# Reading a nanobody interface, change by change

The target is a two-component system response regulator from Streptomyces.

Target sequence: MVIRGTTERLTCPFRHAGKDPAAEVAKVNLLTAREKEVLLHLGTGAGNRELAGKLGIAERTVKAHIQRIVMKLDQSTRLEAAVLSVLAHNLLCADPECRPCNTPGAQHQRAGVALS

Starting nanobody (each chain is numbered sequentially): QVQLVESGGGLVRTGGSLRLSCAASGSISDQSMWKWYRQAPGLQREWIATILNEENKAYASSVEGRFTGSRENEETVYLYLNNLEPEDTAVYYCEVKLFPTGAPYWGQGTQVTVSS

A model of the two together, with the target as the first chain:
């Protein structure tokens, strides 16, 4: 970040670290259908007890799913996976009533650039 | 201890194809996650593919549709590089991680050079 009147050495933390959030989204394809369901709920900030209730499974099973998800996504923490869940929402959500997926002018295609 | 050896690199013209292989010294369980990275001179290492099995694979957008990974057996993974471009010039590395929390094993790399 450049501060007015001085040269700032701050750069985008993602670019500096060589990270591309879009590349991390591609890794969602490594997940099973059940893991994708767990990941979708992680993005809401739900705890293990809440997830277990929603999914009808034991908390220990939820923890096991989260551990595998975090590893498959090359993340270090549950928090990072939850952030990725939000970024990858369009790949995870199948709800036809979901506002982000149903916003008319925001249909996710390449029409404005590719005109294909 | 597992050692990984990449091979199959070489010099190829634009539009050409190569098959890279990554072979492990010893048996690695089917509870493993195999990844390919590449590093061009002066750039940070870039993730390009992850192979869990024949049904669960993920690719970086830069190689999607051109590169295909396949797991030959418990000890060997391939990366098929098609329609190569000069920008694909890099040292290609494989990595394997064991579930649930194994430390990664890395190979020493194989050079791919794509000429105009």
């Amino acid at each position: 970040m450049v501060i007015r009147g001085t040269t700032e050495r701050l750069t985008c933390p993602f670019r500096h670290a060589g990270k591309d959030p879009a590349a991390e989204v591609a890794k969602v394809n490594l997940l099973t259908a059940r893991e994708k369901e767990v990941l979708l709920h992680l993005g809401t900030g739900a705890g293990n007890r809440e997830l277990a209730g929603k999914l009808g499974i034991a908390e220990r099973t939820v923890k096991a799913h989260i551990q595998r998800i975090v590893m498959k996504l090359d993340q270090s923490t549950r928090l990072e996976a939850a952030v990725l869940s939000v970024l990858a929402h369009n790949l995870l959500c199948a709800d036809p009533e979901c506002r982000p997926c149903n916003t008319p002018g925001a249909q996710h295609q390449r029409a404005g650039v590719a005109l294909s | 201890q597992v050692q990984l050896v990449e091979s199959g690199g070489g010099l190829v013209r634009t539009g050409g194809s190569l098959r890279l292989s990554c072979a492990a010294s010893g048996s690695i369980s089917d509870q493993s996650m195999w990844k390919w990275y590449r590093q061009a001179p002066g750039l940070q290492r870039e993730w390009i593919a992850t192979i869990l099995n024949e049904e669960n694979k993920a690719y970086a957008s830069s190689v999607e549709g051109r590169f295909t990974g396949s797991r030959e057996n418990e000890e060997t993974v391939y990366l098929y590089l098609n329609n190569l471009e000069p920008e694909d010039t890099a040292v290609y590395y494989c990595e394997v991680k064991l579930f649930p929390t194994g430390a990664p094993y890395w190979g020493q790399g194989t050079q791919v050079t794509v000429s105009s």

All structures and binding effects described here are computed predictions, and none has been measured.

## 1. F99R

The starting design is the first parent, meaning the best design so far. Its CDR3 residue Phe99 rests against the target's Arg68, Met71 and Lys72. Replacing it with arginine gives a poorer predicted binder.

Arg99 finds no stable partner, and the salt bridge from binder Lys97 to target Asp74 disappears, although binder Pro100 now meets Met71. A positive side chain probably fits badly beside two positive target residues.

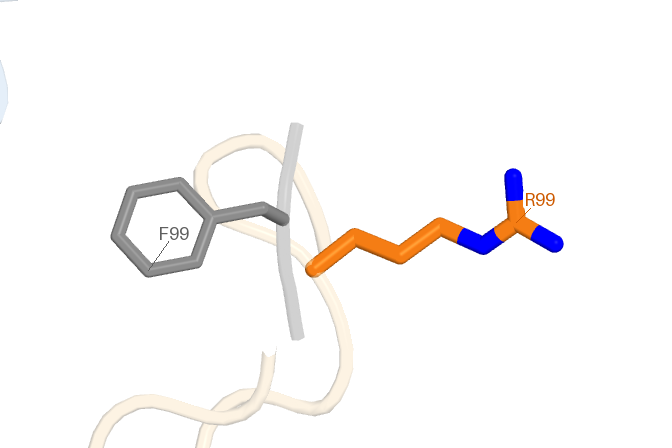
F99R with the old binder laid onto the new pose, old side chain gray and new orange; target residues would be blue, but none is close enough to be drawn. The close-ups each come from a single predicted structure, whose polar contacts are dashed; only those that persist from model to model count as bonds in the text.

## 2. E54D/F99L

Binder Glu54, in CDR2, has no lasting target contact, while Phe99 covers the target's Arg68, Met71 and Lys72. The variant scores about level with the parent, which stays.

Asp54 also touches nothing consistently, and Leu99 reaches only Met71. Binder Met33 loses Met71, but binder Gln31 gains a hydrogen bond to Arg68. A smaller hydrophobic residue seems tolerable at 99.

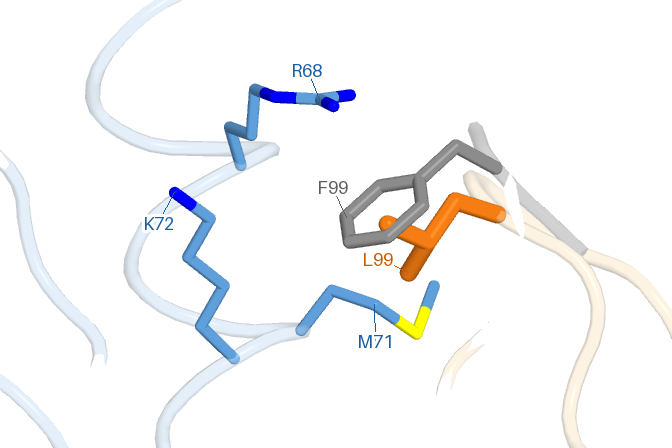
F99L beside target Arg68, Met71 and Lys72.

## 3. Q31D

In CDR1, the parent's Gln31 only grazes target Arg68. With aspartate there, the modelled interaction gets stronger, and this variant becomes the parent.

Asp31 forms a salt bridge with Arg68. As this is the only change, the gain most likely comes from giving that positive side chain a negative partner.

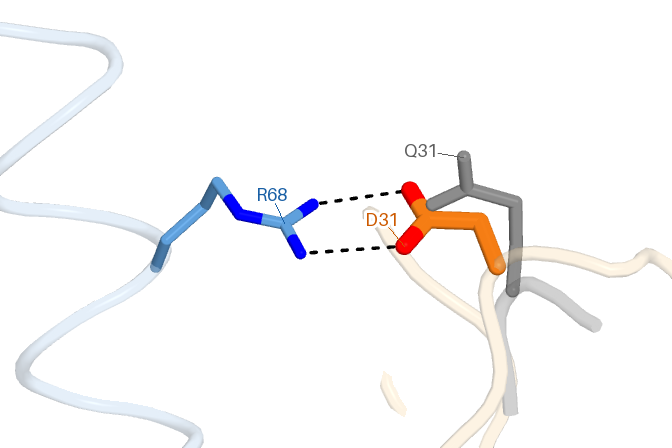
Q31D beside target Arg68.

## 4. T50S/K57Y

Both changes fall in CDR2, where Thr50 lies against target Leu30 and Lys57 brushes target Asn29 and Leu30. The result is a predicted gain, and both are carried forward.

Ser50 keeps the Leu30 contact, and Tyr57 makes a backbone hydrogen bond to Asn29. Binder Asn56 and Lys97 gain hydrogen bonds to the target backbone at Asn29 and Met71, respectively, while binder Met33 trades Met71 for Leu30. The loop may sit more snugly, though neither change can be credited alone.

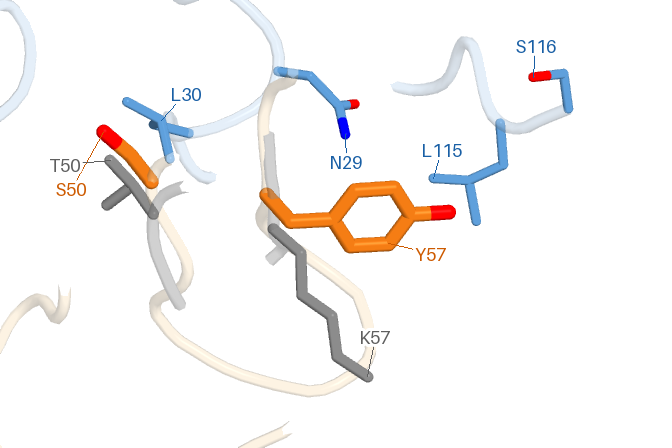
K57Y and T50S with target Asn29, Leu30, Leu115 and Ser116.

## 5. S50T/Y57H

The parent's Ser50 touches target Leu30, and its Tyr57 bonds through the backbone to target Asn29. Restoring threonine and introducing histidine scores below the parent.

Thr50 still meets Leu30, but His57 only skims Asn29 and Leu30. Binder Met33 and Leu52 lose Leu30, and binder Asn56 loses its bond to Asn29. The pair appears to loosen the fit around this target loop region.

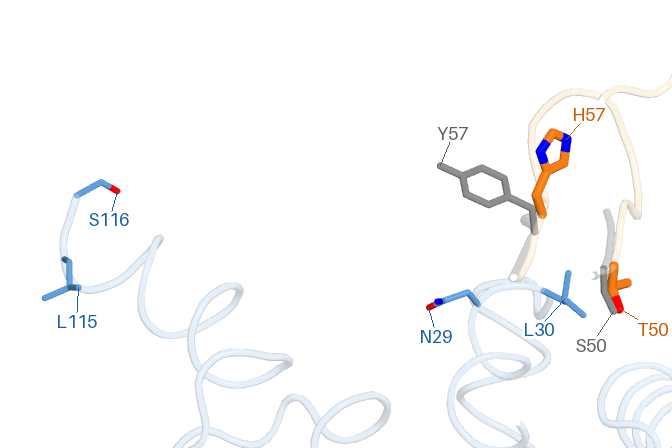
Y57H and S50T with target Asn29, Leu30, Leu115 and Ser116.

## 6. Y57T

Here binder Tyr57, with its backbone hydrogen bond to target Asn29, is replaced alone. The predicted loss is large.

Thr57 makes only glancing contact with Asn29 and Leu30. Distant contacts vanish too: binder Asp31 with target Arg68, binder Lys97 with the Met71 backbone, and binder Phe99 with Lys72. A small polar side chain at 57 may let the whole nanobody shift.

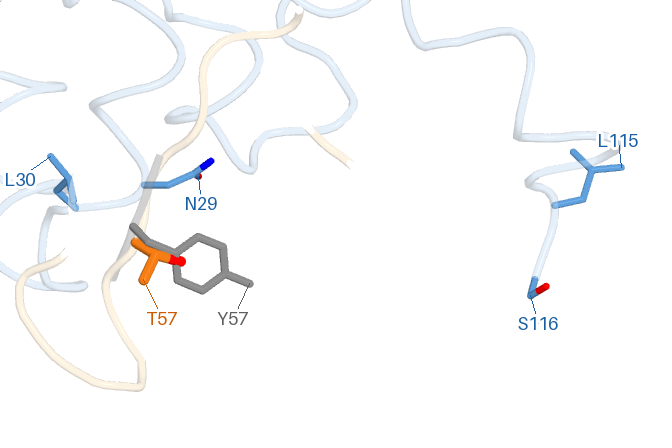
Y57T with target Asn29, Leu30, Leu115 and Ser116.

## 7. D31Q/A58D/F99P

Binder Asp31 pairs with target Arg68, Ala58 sits against target Leu30, and Phe99 spans target Arg68, Met71 and Lys72. Changing all three makes a far poorer predicted binder.

The model cannot place it reliably, so new contacts are unknown. Removing a salt bridge, putting a charge beside leucine and constraining CDR3 with proline could each contribute.

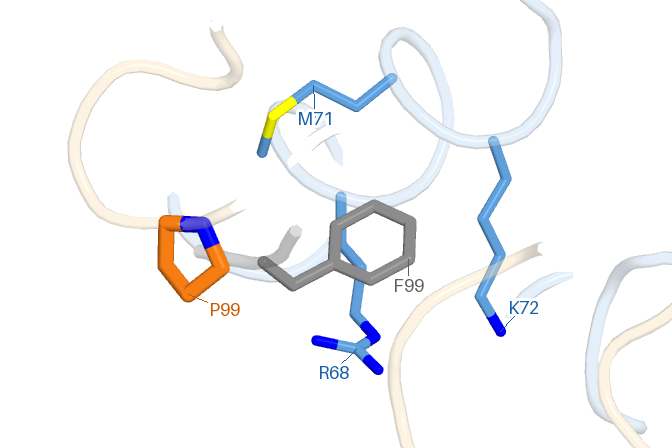
F99P, laid onto the parent's pose, with target Arg68, Met71 and Lys72.

## 8. N56R/G102R

Binder Asn56 hydrogen-bonds to the target backbone at Asn29 and Leu31 and leans on Leu30. Gly102, in CDR3, hardly reaches target Met71. With arginine at both positions, the modelled interaction gets weaker.

Arg56 lies against Leu30 and Leu31 but keeps only the Leu31 bond. Arg102 just brushes target Val70 and Gln75. Binder Lys97 loses its Met71 backbone bond and binder Phe99 loses Lys72, suggesting a disturbed CDR3, though the two changes cannot be separated.

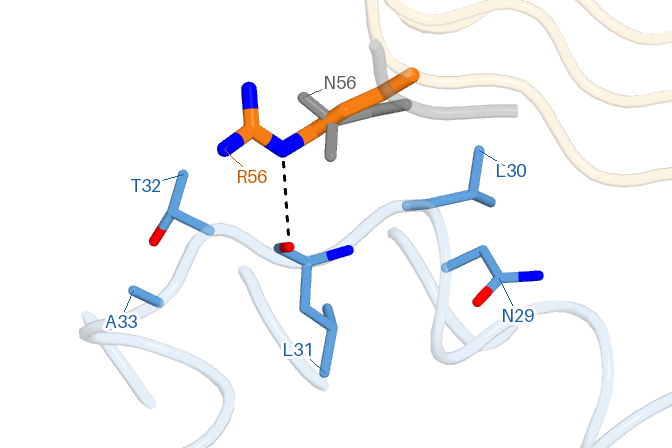
N56R with target Asn29, Leu30, Leu31, Thr32 and Ala33.

## 9. L52I/F99L/P100S

Binder Leu52 bridges target Leu30 and Lys72, Phe99 contacts target Arg68, Met71 and Lys72, and Pro100 lightly touches target Gln67 and Met71. The variant is superior by the score and becomes the parent, with all three changes.

Ile52 keeps both partners, Leu99 holds Met71 and Lys72, and Ser100 has no regular contact. Binder Lys35 now presses against target Asp74 as well as pairing with its charge. Reshaped hydrophobic side chains or a freer CDR3 might help, but the contacts do not single out a cause.

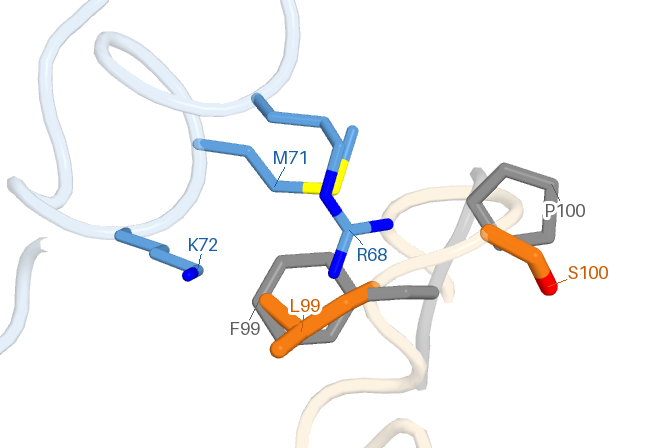
F99L and P100S with target Arg68, Met71 and Lys72.

## 10. N56Y/Y57H

Binder Asn56 bonds to the backbone of target Asn29 and Leu31, and its neighbor Tyr57 also bonds to Asn29. This variant scores far below the parent.

No trustworthy pose emerges. A bulky ring at 56 probably cannot reproduce asparagine's close backbone bonding, and histidine at 57 may add to the cost.

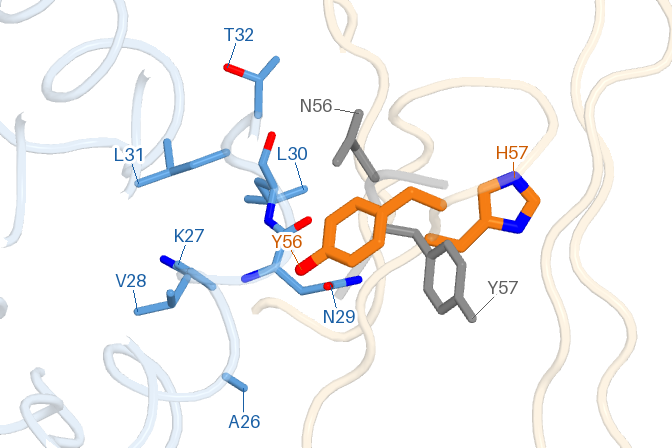
N56Y and Y57H, laid onto the parent's pose, with target residues Ala26 through Thr32.

## 11. I52D/L99F/G102S

The parent's Ile52 contacts target Leu30 and Lys72, Leu99 contacts target Met71 and Lys72, and Gly102 grazes Met71. Together the changes bring a large predicted loss.

The binder's placement becomes uncertain. Since earlier parents carried Phe99, suspicion falls more on Asp52, which would put a charge against Leu30, but Ser102 cannot be excluded.

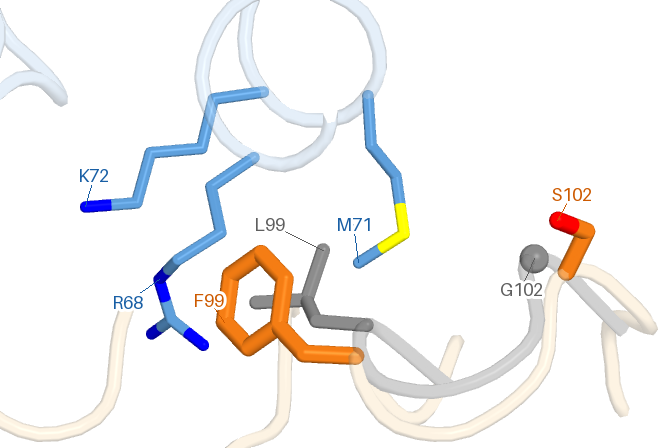
L99F and G102S with target Arg68, Met71 and Lys72.

## 12. N56R/Y57I/P104R

Binder Asn56 and Tyr57 hydrogen-bond to the target around Asn29, whereas Pro104 in CDR3 has no settled contact. Predicted binding is essentially unchanged, and the parent stays.

Arg56 rests on target Leu30 and Leu31 and bonds to the Leu31 backbone. Ile57 skims Asn29 and Leu30, and Arg104 finds no partner. Binder Met33 loses Leu30 and binder Glu55 loses its backbone bond to Asn29, while framework Trp47 gains target Ala26. New packing may offset the lost bonds, so arginine at 56 is tolerable in this combination.

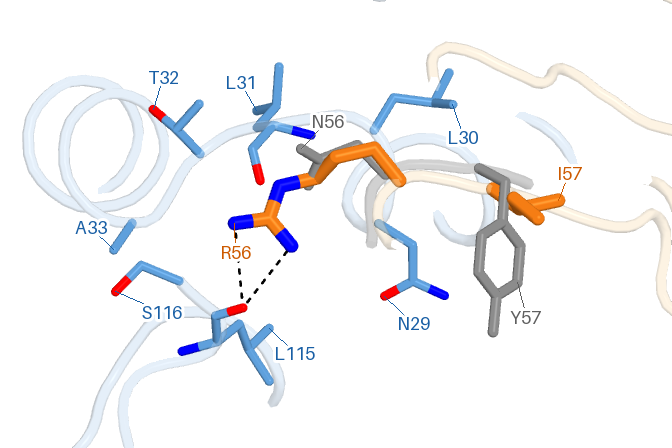
N56R and Y57I with target Asn29 through Ala33, Leu115 and Ser116.

## 13. N56F

Only binder Asn56 changes, the residue that touches target Leu30 and bonds to the backbone on either side of it. The modelled interaction gets much weaker.

The variant has no dependable pose. Phenylalanine's side chain cannot hydrogen-bond, and its rigid ring may crowd the target backbone. Flexible arginine, by comparison, retains one of the bonds.

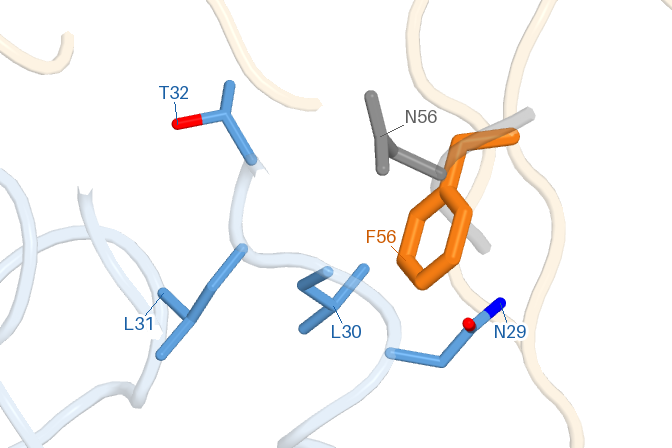
N56F, laid onto the parent's pose, with target Asn29, Leu30, Leu31 and Thr32.

## 14. D31Q/N56R

Binder Asp31 supplies the salt bridge to target Arg68, and Asn56 bonds to the backbone of target Asn29 and Leu31. The variant is far inferior by the score.

Gln31 scarcely reaches Arg68. Arg56 contacts target Leu30 and Thr32 and keeps the Leu31 bond, while binder Glu55 loses its bond to Asn29. The missing salt bridge probably matters, given variant 3, although Arg56 may share responsibility.

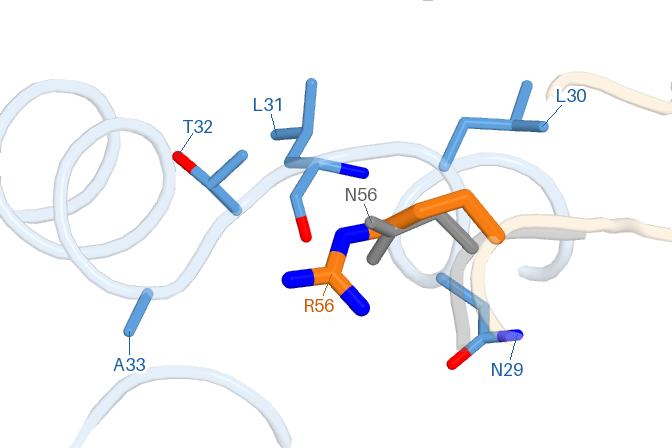
N56R with target Asn29, Leu30, Leu31, Thr32 and Ala33.

## 15. D31T/S50T/K97R

Binder Asp31 pairs with target Arg68, and Ser50 touches target Leu30. Lys97, in CDR3, lies against target Met71, bonds to its backbone and forms a salt bridge with Asp74. The combination is a poorer predicted binder.

Thr31 has no steady partner, Thr50 keeps Leu30, and Arg97 retains only the packing against Met71. Binder Met33 moves from Leu30 to Met71, and binder Lys35 no longer presses on Asp74. Losing two salt bridges is a plausible explanation.

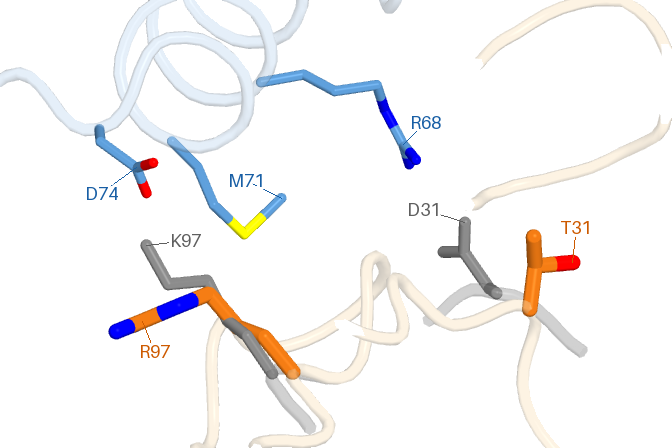
K97R and D31T with target Arg68, Met71 and Asp74.

## 16. Y57I

Binder Tyr57, whose backbone bond goes to target Asn29, becomes isoleucine. The variant scores about the same as the parent, which is retained.

Ile57 only brushes target Asn29 and Leu30, and binder Glu55 also loses its bond to Asn29. These bonds therefore seem dispensable here. Isoleucine's greater hydrophobic bulk may distinguish it from threonine, but the parents differ and the contacts do not settle the question.

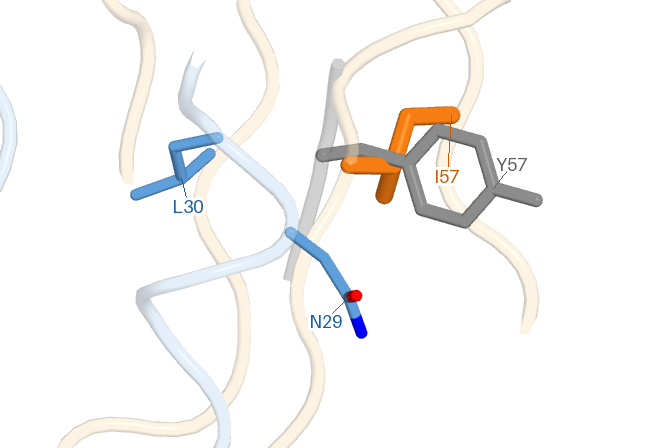
Y57I with target Asn29 and Leu30.

## 17. K35R

Binder Lys35, in CDR1, lies against target Asp74 and forms a salt bridge with it. Arginine in its place brings a predicted loss.

Arg35 makes both of the same contacts, so they do not explain the result. Its broader charged group may fit less comfortably.

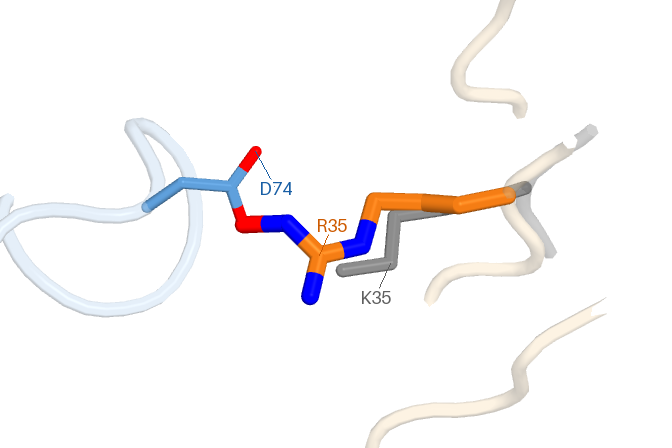
K35R beside target Asp74.

## 18. S50K/E55R/K97G

Binder Ser50 touches target Leu30, Glu55 makes a backbone bond to target Asn29, and Lys97 engages target Met71 and Asp74. The variant scores far below the parent.

Its pose is too uncertain to interpret. Glycine removes a salt-bridging side chain, lysine at 50 may crowd Leu30, and all three changes make charge rearrangements whose individual costs are unknown.

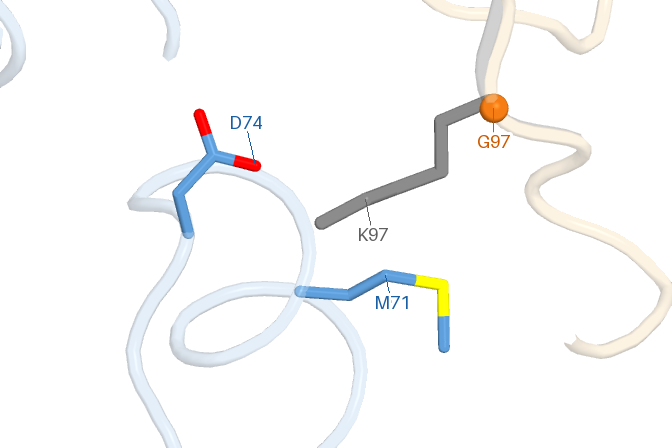
K97G, laid onto the parent's pose, with target Met71 and Asp74.

## What the predictions favor

The best design is variant 9, carrying Q31D/T50S/L52I/K57Y/F99L/P100S. It is a far better predicted binder than the start, and its interface is modelled with confidence.

Final sequence: QVQLVESGGGLVRTGGSLRLSCAASGSISDDSMWKWYRQAPGLQREWIASIINEENYAYASSVEGRFTGSRENEETVYLYLNNLEPEDTAVYYCEVKLLSTGAPYWGQGTQVTVSS

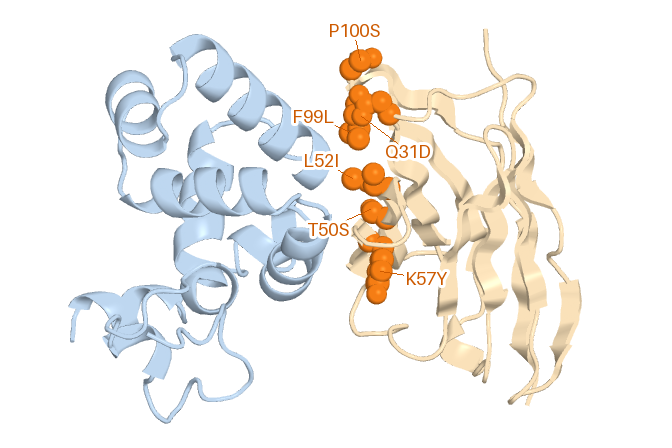
The whole final complex, with the target pale blue, the binder pale orange and side chains that differ from the start as orange spheres.

The predictions favor precisely placed charges: aspartate at binder position 31 for target Arg68, and lysines at 35 and 97 for target Asp74. Arginine is a poorer choice at 35 and, within a combined change, loses the salt bridge at 97.

They also favor uncharged packing. Binder Met33, Ser50, Ile52 and Ala58 surround target Leu30, and Met33 and Ile52 also reach Lys72. Leucine or phenylalanine at 99 covers target Met71 and Lys72, while Trp47, never varied, rests on target Ala23 and Lys27. Asparagine at binder 56 suits the target backbone at Asn29 and Leu31, and position 57 accepts tyrosine or isoleucine.

The changes to avoid are arginine at 99, aromatic rings at 56, threonine at 57 and removal of Asp31. Histidine at 57 and charges at 50, 52 or 58 also look unfavorable, though they appear only alongside other changes.